# Antibody Replacements Against a Bacteriocin Immunity Protein

The surface this antibody covers consists of two helical stretches and the loop between them, with nonpolar side chains lying beside positively charged ones. It belongs to a bacteriocin immunity protein from Streptococcus suis.

Target: METREKIMEELINLILNPTTTAEERKLLVAYKQEFERTRDTERTILALAESIRKLAVRNVFYRISLSPGLSQFYKKISAYGEWEKNLGRGLIATGIIR

Starting antibody Fv: VH: QVQLVQSGAEVKKPGASVKVSCKAFGYTFTSSLIHWVRQAPGQGLEWVGWINPGDGKTNYAQKFQGRVTMTRDTSISTAYMELSRLRSDDTAVYYCARQLYNRLNFDIWGQGTMVTVSS VL: DIQMTQSPSSVSASVGDRVTIACRASESIDFLLNWYQQRPGKAPQLLIYAASKLQSGVPSRFSGSGSGTDFTLTINSLQPEDFATYYCQQMFGDSVTFGGGTKLEIK

Predicted structure:
Amino acid sequence: METREKIMEELINLILNPTTTAEERKLLVAYKQEFERTRDTERTILALAESIRKLAVRNVFYRISLSPGLSQFYKKISAYGEWEKNLGRGLIATGIIR
Amino acid sequence: QVQLVQSGAEVKKPGASVKVSCKAFGYTFTSSLIHWVRQAPGQGLEWVGWINPGDGKTNYAQKFQGRVTMTRDTSISTAYMELSRLRSDDTAVYYCARQLYNRLNFDIWGQGTMVTVSS
Amino acid sequence: DIQMTQSPSSVSASVGDRVTIACRASESIDFLLNWYQQRPGKAPQLLIYAASKLQSGVPSRFSGSGSGTDFTLTINSLQPEDFATYYCQQMFGDSVTFGGGTKLEIK
Repeated sequence: METREKIMEELINLILNPTTTAEERKLLVAYKQEFERTRDTERTILALAESIRKLAVRNVFYRISLSPGLSQFYKKISAYGEWEKNLGRGLIATGIIR
Repeated sequence: QVQLVQSGAEVKKPGASVKVSCKAFGYTFTSSLIHWVRQAPGQGLEWVGWINPGDGKTNYAQKFQGRVTMTRDTSISTAYMELSRLRSDDTAVYYCARQLYNRLNFDIWGQGTMVTVSS
Repeated sequence: DIQMTQSPSSVSASVGDRVTIACRASESIDFLLNWYQQRPGKAPQLLIYAASKLQSGVPSRFSGSGSGTDFTLTINSLQPEDFATYYCQQMFGDSVTFGGGTKLEIK
């Protein structure tokens, strides 16, 4: 069970979710295609998380929210990105947050 | 057998309202969306909106904002569409259709309800 | 709203013919296109979803293809029951839209 495969499964489920907005669906489809093109899973996850964060910030400005499914997904991948970003490549913080 | 059964034909005068019902059979009513689609005589299909029977949330096409209200009664597995301030160009067959979660299509349609608006 | 353009608006064909119907979206909808068949006096029925997947019970003479903005429905070896109106549909956007329909008539 690879992280890439789990991310792809969740992306497809969100793309198909009726509560996902058109703007969110465009973003998710773009990253589904990017995951299909590249083997750099870590950087692609981080880019995806950053893109969702930018959308969430923009939505607050317009007084709207991320769809519930995307919000939950973002929480999962943003925590993952924080580990990779803050702790360096050789350090695992999973024992602290498991 | 999964099906959607709609109320019978209606004849209305301009300015009146109409409420069409759509009763679900053979599946868990609150586990899917119900859409409403209309078709004027000899014309194509036009989306009106959807309701989520689970929480009652709705989404209406811009054209119908302010004139359409979608509701449901989960105790009898029935969705409703009410259209107010009727005009002659609201004459159409009104369909309900099911959208399963994690699907972007309409897999089951009701038989349609003819609404005729004439002065 | 995402506009869906179908062509042709009607086609005359004979039993046994091959017919192709086109659908174009005003912006990319990836693979998320549906085809419906509507026989006269009946409700529409789902025929193909996700551009190319046949709904349960749909004969294999129906096929769909395309992605992005350009999609095609193909009917091989037409049967008498295939004379109907066909609609493409997108649900990628926040609003649902249908193509204008293609009426398939017996020649």

HC and LC mark the antibody's heavy and light chains, each numbered sequentially. All structures here are predicted, and all effects on binding are computed from them rather than measured. Each candidate is compared with the parent sequence, the best design so far.

## Candidate 1

Problem: HC takes L to V at position 33, Y to S at 101 and N to W at 102; LC takes F to T at 31. HC L33 and Y101 rest on target P18, HC N102 grazes target L16 through P18, and LC F31 meets target K32. What follows?

Solution: Computed binding goes down. No reliable pose emerges, and no single replacement can be blamed.

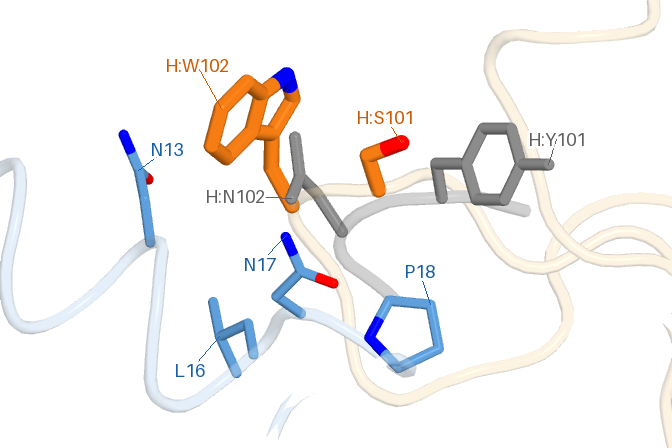
HC Y to S at 101 and N to W at 102, old side chains gray and new orange, with target N13, L16, N17 and P18 in blue. The close-ups each come from a single predicted structure, whose polar contacts are dashed; the text counts only contacts that most of the models share.

## Candidate 2

Problem: HC L33 lies against target P18. What does L to V at position 33 do alone?

Solution: It is predicted to be neutral, so the parent sequence stays. Valine still reaches P18, suggesting that a shorter nonpolar side chain suffices.

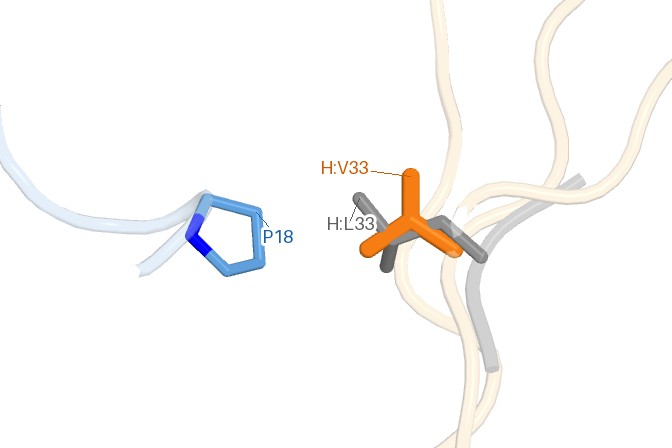
HC L to V at 33, with target P18.

## Candidate 3

Problem: LC G93 brushes target A22 and R25. How does G to S at position 93 fare?

Solution: The calculation disfavors it, and the antibody's placement becomes uncertain. This loop may need glycine's small size or backbone freedom.

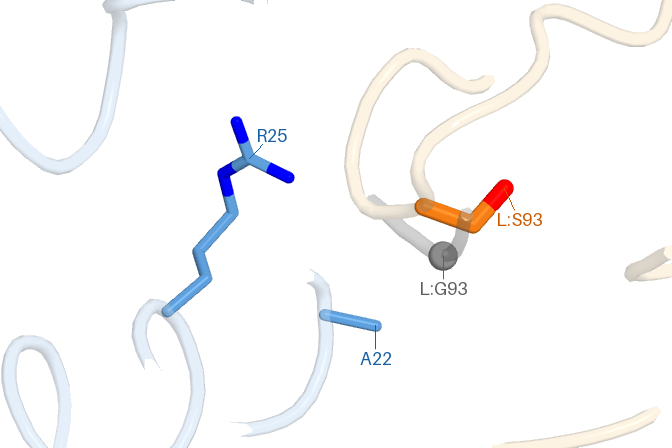
LC G to S at 93, with target A22 and R25.

## Candidate 4

Problem: HC takes Q to W at position 99, N to V at 102 and L to W at 104; LC takes F to G at 92. HC Q99 and N102 skim the target near P18, and HC L104 contacts target L16 and R25. LC F92 covers target R25, K26 and V29, its backbone hydrogen-bonding to R25. What happens?

Solution: This is expected to be a weaker binder, with no dependable pose. Crowding by the tryptophans or loss of the phenyl ring could contribute.

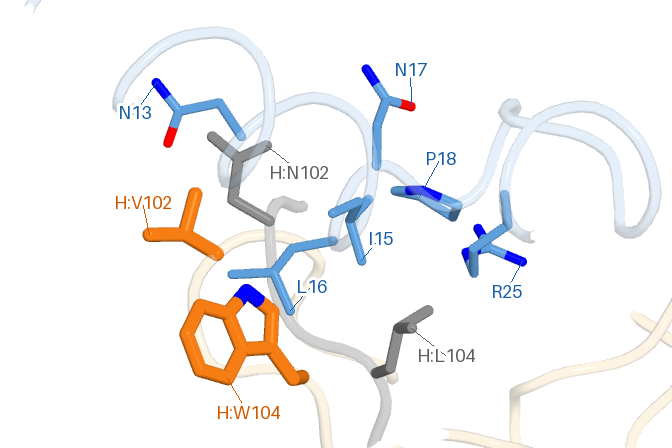
HC L to W at 104 and N to V at 102, overlaid on the parent pose, with target L16, P18 and R25.

## Candidate 5

Problem: HC L to H at position 104 joins LC D to E at 30, F to M at 92 and G to A at 93. HC L104, LC F92 and LC G93 border target R25, while LC D30 touches target V29 and hydrogen-bonds to Q33. What is the effect?

Solution: The set is predicted to be deleterious. The modelled complex is too uncertain to read, though disturbed packing around R25 is plausible.

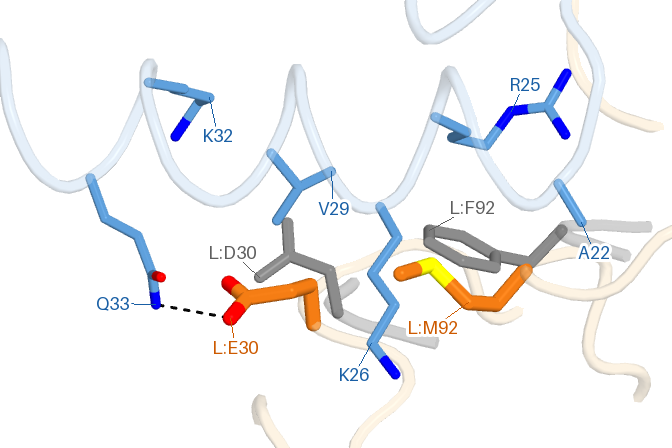
LC F to M at 92 and D to E at 30, with target R25, K26, V29 and Q33.

## Candidate 6

Problem: HC Y101 sits against target P18. What comes of Y to M at position 101?

Solution: Computed binding goes up, and the replacement is kept. Methionine retains the P18 contact, and its flexible nonpolar chain may fit the proline ring more closely.

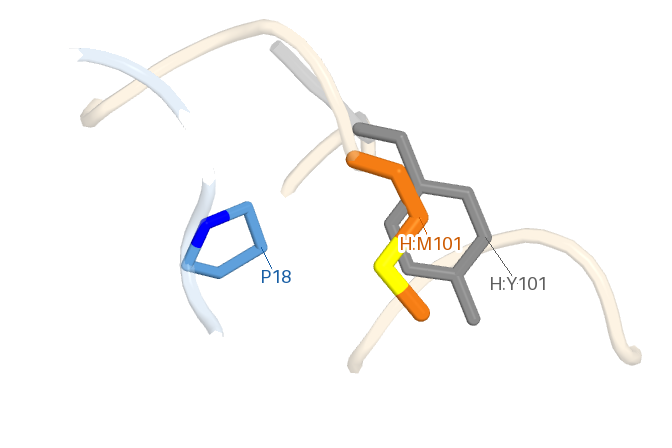
HC Y to M at 101, with target P18.

## Candidate 7

Problem: HC L to V at position 33 is paired with LC M to A at 91. The leucine contacts target P18; the methionine grazes target R25. How does the pair fare?

Solution: The calculation favors it, and both replacements carry forward. The new residues keep those contacts. Elsewhere, HC W50 gains target T19 and HC M101 gains target N17, while HC L104 leaves target R25 and LC E27 loses its salt bridge to target K26. The smaller side chains may let the antibody settle toward the target loop. Valine alone was neutral earlier, but alanine is untested alone.

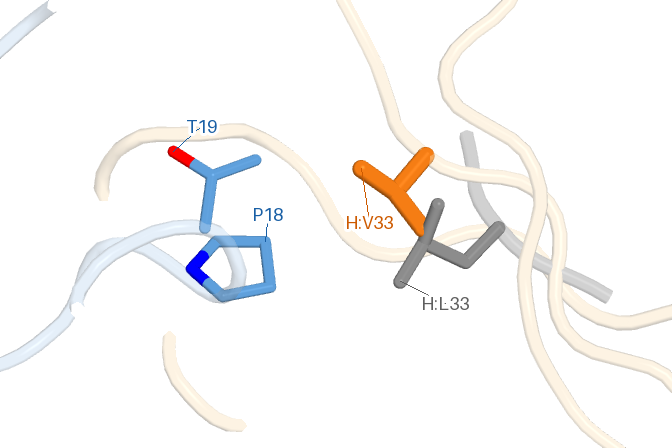
HC L to V at 33, with target P18 and T19.

## Candidate 8

Problem: HC Q99 now presses against target P18. What does Q to F at position 99 do?

Solution: Computed binding drops sharply, leaving no trustworthy pose. A rigid ring probably fits poorly where the slender, polar glutamine sits.

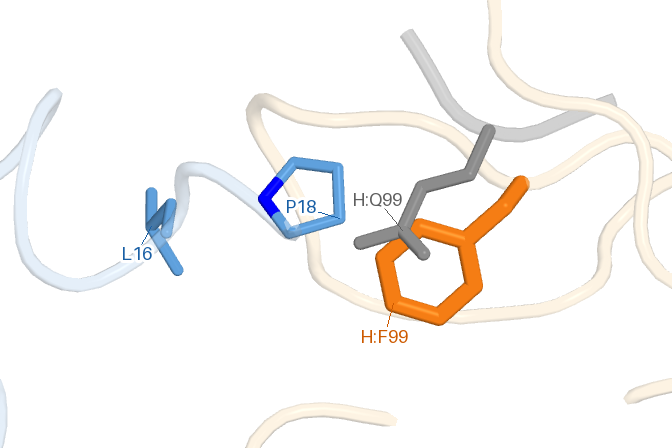
HC Q to F at 99, with target L16 and P18.

## Candidate 9

Problem: HC takes M to W at position 101 and L to V at 104; LC takes F to E at 31 and L to E at 32. HC M101 spans target N17 through T19, and HC L104 meets target L16. LC F31 skims target I15, L16 and K32; LC L32 contacts target I15 and R25. What results?

Solution: A much weaker binder is expected, and its placement is unresolved. Putting charges beside nonpolar I15 may be costly, as may tryptophan's bulk.

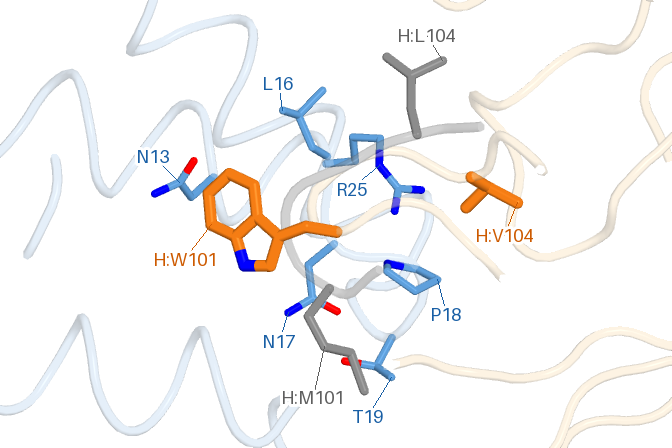
HC M to W at 101 and L to V at 104, overlaid on the parent pose, with target L16 through T19.

## Candidate 10

Problem: HC takes W to I at position 50, M to A at 101 and R to Y at 103; LC takes G to Y at 93. HC W50 and M101 cover the target loop around T19. HC R103 grazes target L16 and P18, and LC G93 grazes target A22 and R25. What is predicted?

Solution: The combination is expected to hurt badly. No convincing pose remains, perhaps because loop packing is stripped away or the glycine is lost.

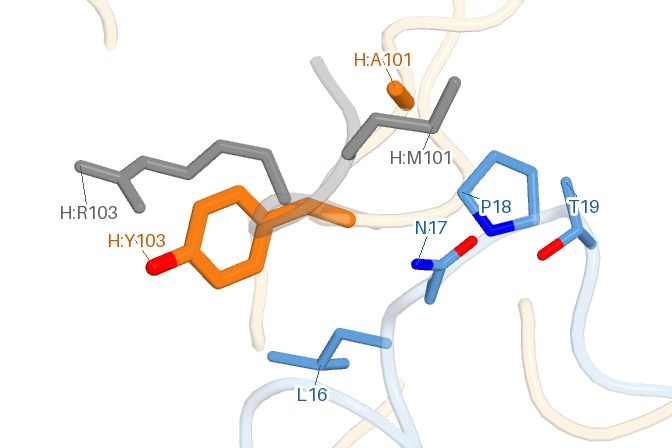
HC M to A at 101 and R to Y at 103, with target L16 through T19.

## Candidate 11

Problem: HC S31 has no consistent target contact. What follows from S to D at position 31?

Solution: It is predicted to be beneficial and joins the parent sequence. Aspartate also lacks a steady partner on the target, so contacts do not explain the gain.

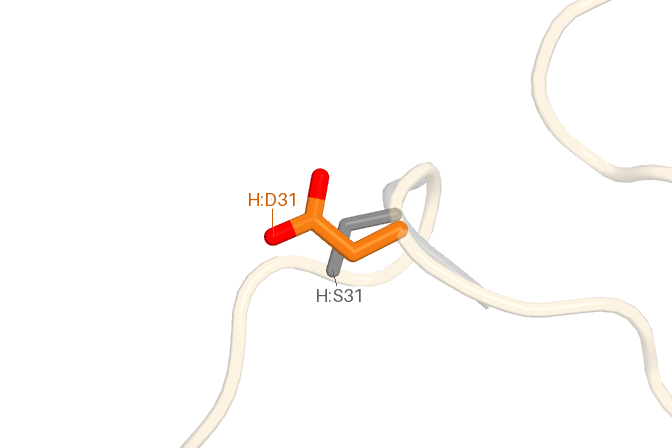
HC S to D at 31, with no target residue near enough to draw.

## Candidate 12

Problem: LC takes F to M at position 92 and G to D at 93. LC F92 lies on target R25 and K26, with a backbone hydrogen bond to R25; LC G93 brushes target A22 and R25. How does this compare?

Solution: It is strongly disfavored by the calculation, with no reliable docking. The aromatic ring, the glycine or both may be needed against this helix.

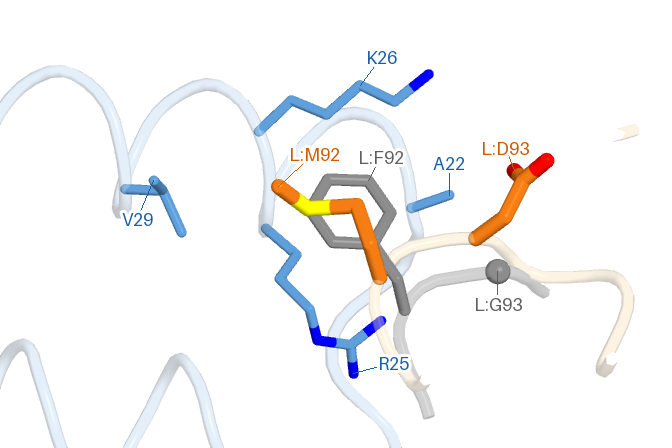
LC F to M at 92 and G to D at 93, with target A22, R25, K26 and V29.

## Candidate 13

Problem: HC takes L to V at position 104 and N to E at 105; LC takes S to N at 52 and S to A at 95. Only HC L104 steadily touches the target, at L16. What happens?

Solution: This is expected to be a stronger binder, and all four replacements are kept. Valine holds the L16 contact, while LC L32 loses target R25. These contacts offer no clear explanation.

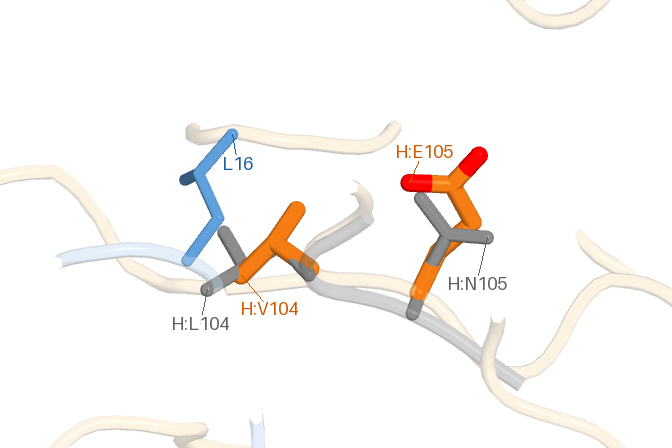
HC L to V at 104 and N to E at 105, with target L16.

## Candidate 14

Problem: HC V to L at position 104 accompanies LC G to S at 93. The valine contacts target L16; the glycine skims target A22 and R25. What is the result?

Solution: Computed binding falls, although both positions keep their contacts. Serine is a reasonable suspect, given candidate 3.

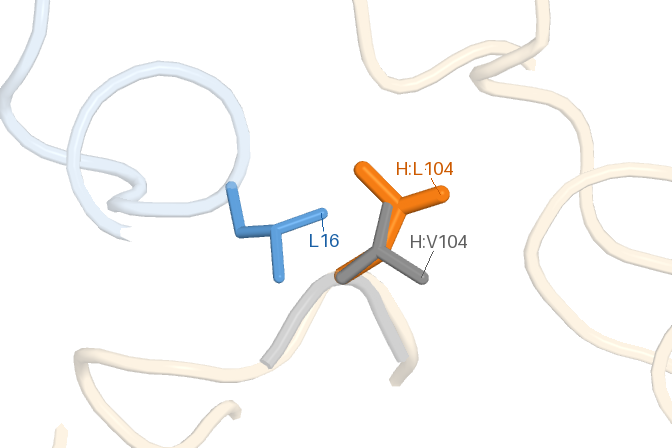
HC V to L at 104, with target L16.

## Candidate 15

Problem: HC V104 rests on target L16. What does V to L at position 104 do alone?

Solution: Computed binding is about level, and the parent sequence stays. Leucine still meets L16, though HC M101 loses its packing and backbone hydrogen bond with target N17. This points to serine as the liability in candidate 14, and suggests that valine alone does not explain candidate 13.

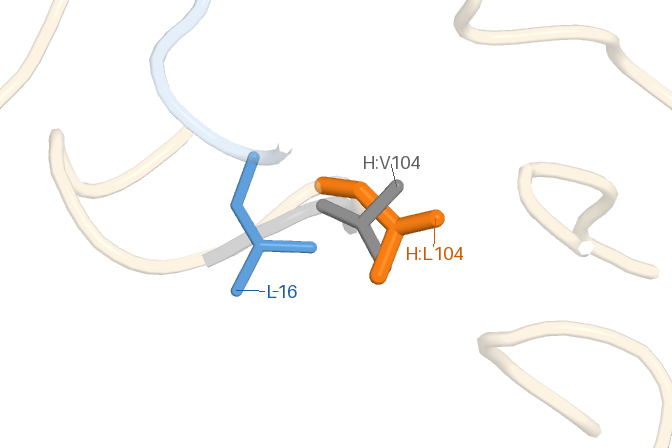
HC V to L at 104, beside target L16.

## Candidate 16

Problem: LC D94 lies against target A22 and hydrogen-bonds to its backbone. How does D to N at position 94 fare?

Solution: The replacement is predicted to be neutral and is not kept. Asparagine loses the packing but preserves the hydrogen bond, so the charge appears dispensable.

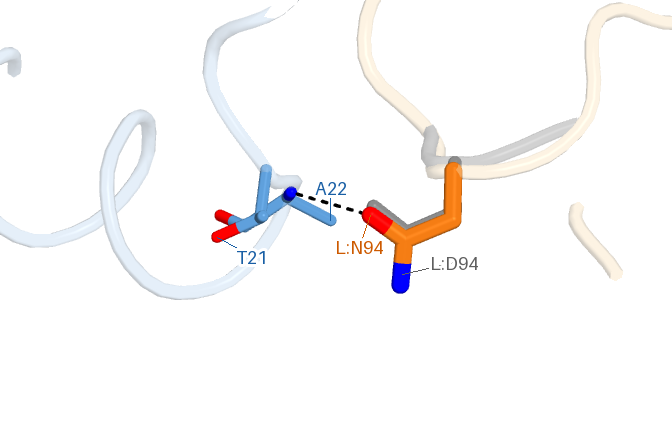
LC D to N at 94, with target T21 and A22.

## What the target wants

Candidate 13 is the best design overall, with a confidently modelled interface and far better predicted binding than the start. It carries HC D31, V33, M101, V104 and E105, and LC N52, A91 and A95.

Final design: VH: QVQLVQSGAEVKKPGASVKVSCKAFGYTFTDSVIHWVRQAPGQGLEWVGWINPGDGKTNYAQKFQGRVTMTRDTSISTAYMELSRLRSDDTAVYYCARQLMNRVEFDIWGQGTMVTVSS VL: DIQMTQSPSSVSASVGDRVTIACRASESIDFLLNWYQQRPGKAPQLLIYAANKLQSGVPSRFSGSGSGTDFTLTINSLQPEDFATYYCQQAFGDAVTFGGGTKLEIK

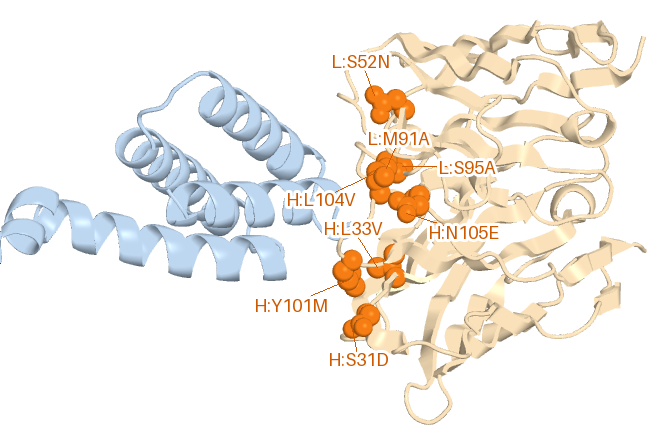
The whole final complex, with the target pale blue, the antibody pale orange and the changed side chains as orange spheres.

The predictions favor mostly nonpolar cover for target L16 through T19: methionine at HC 101 across the loop, HC W50 on T19, and valine or leucine at HC 33 and 104, on P18 and L16 respectively. Slender, polar HC Q99 lies on P18 and hydrogen-bonds to the L16 backbone.

Along the helices, the favored design places LC L32 on target I15, LC D30 on target V29 and aromatic LC F92 on target R25 and K26. Either aspartate or asparagine at LC 94 can hydrogen-bond to the target's A22 backbone.

The predictions argue against replacing LC G93 or putting phenylalanine at HC 99. Losing LC F92, adding tryptophans to the third HC binding loop and charging LC 31 and 32 also look risky, although those changes appear only in combinations.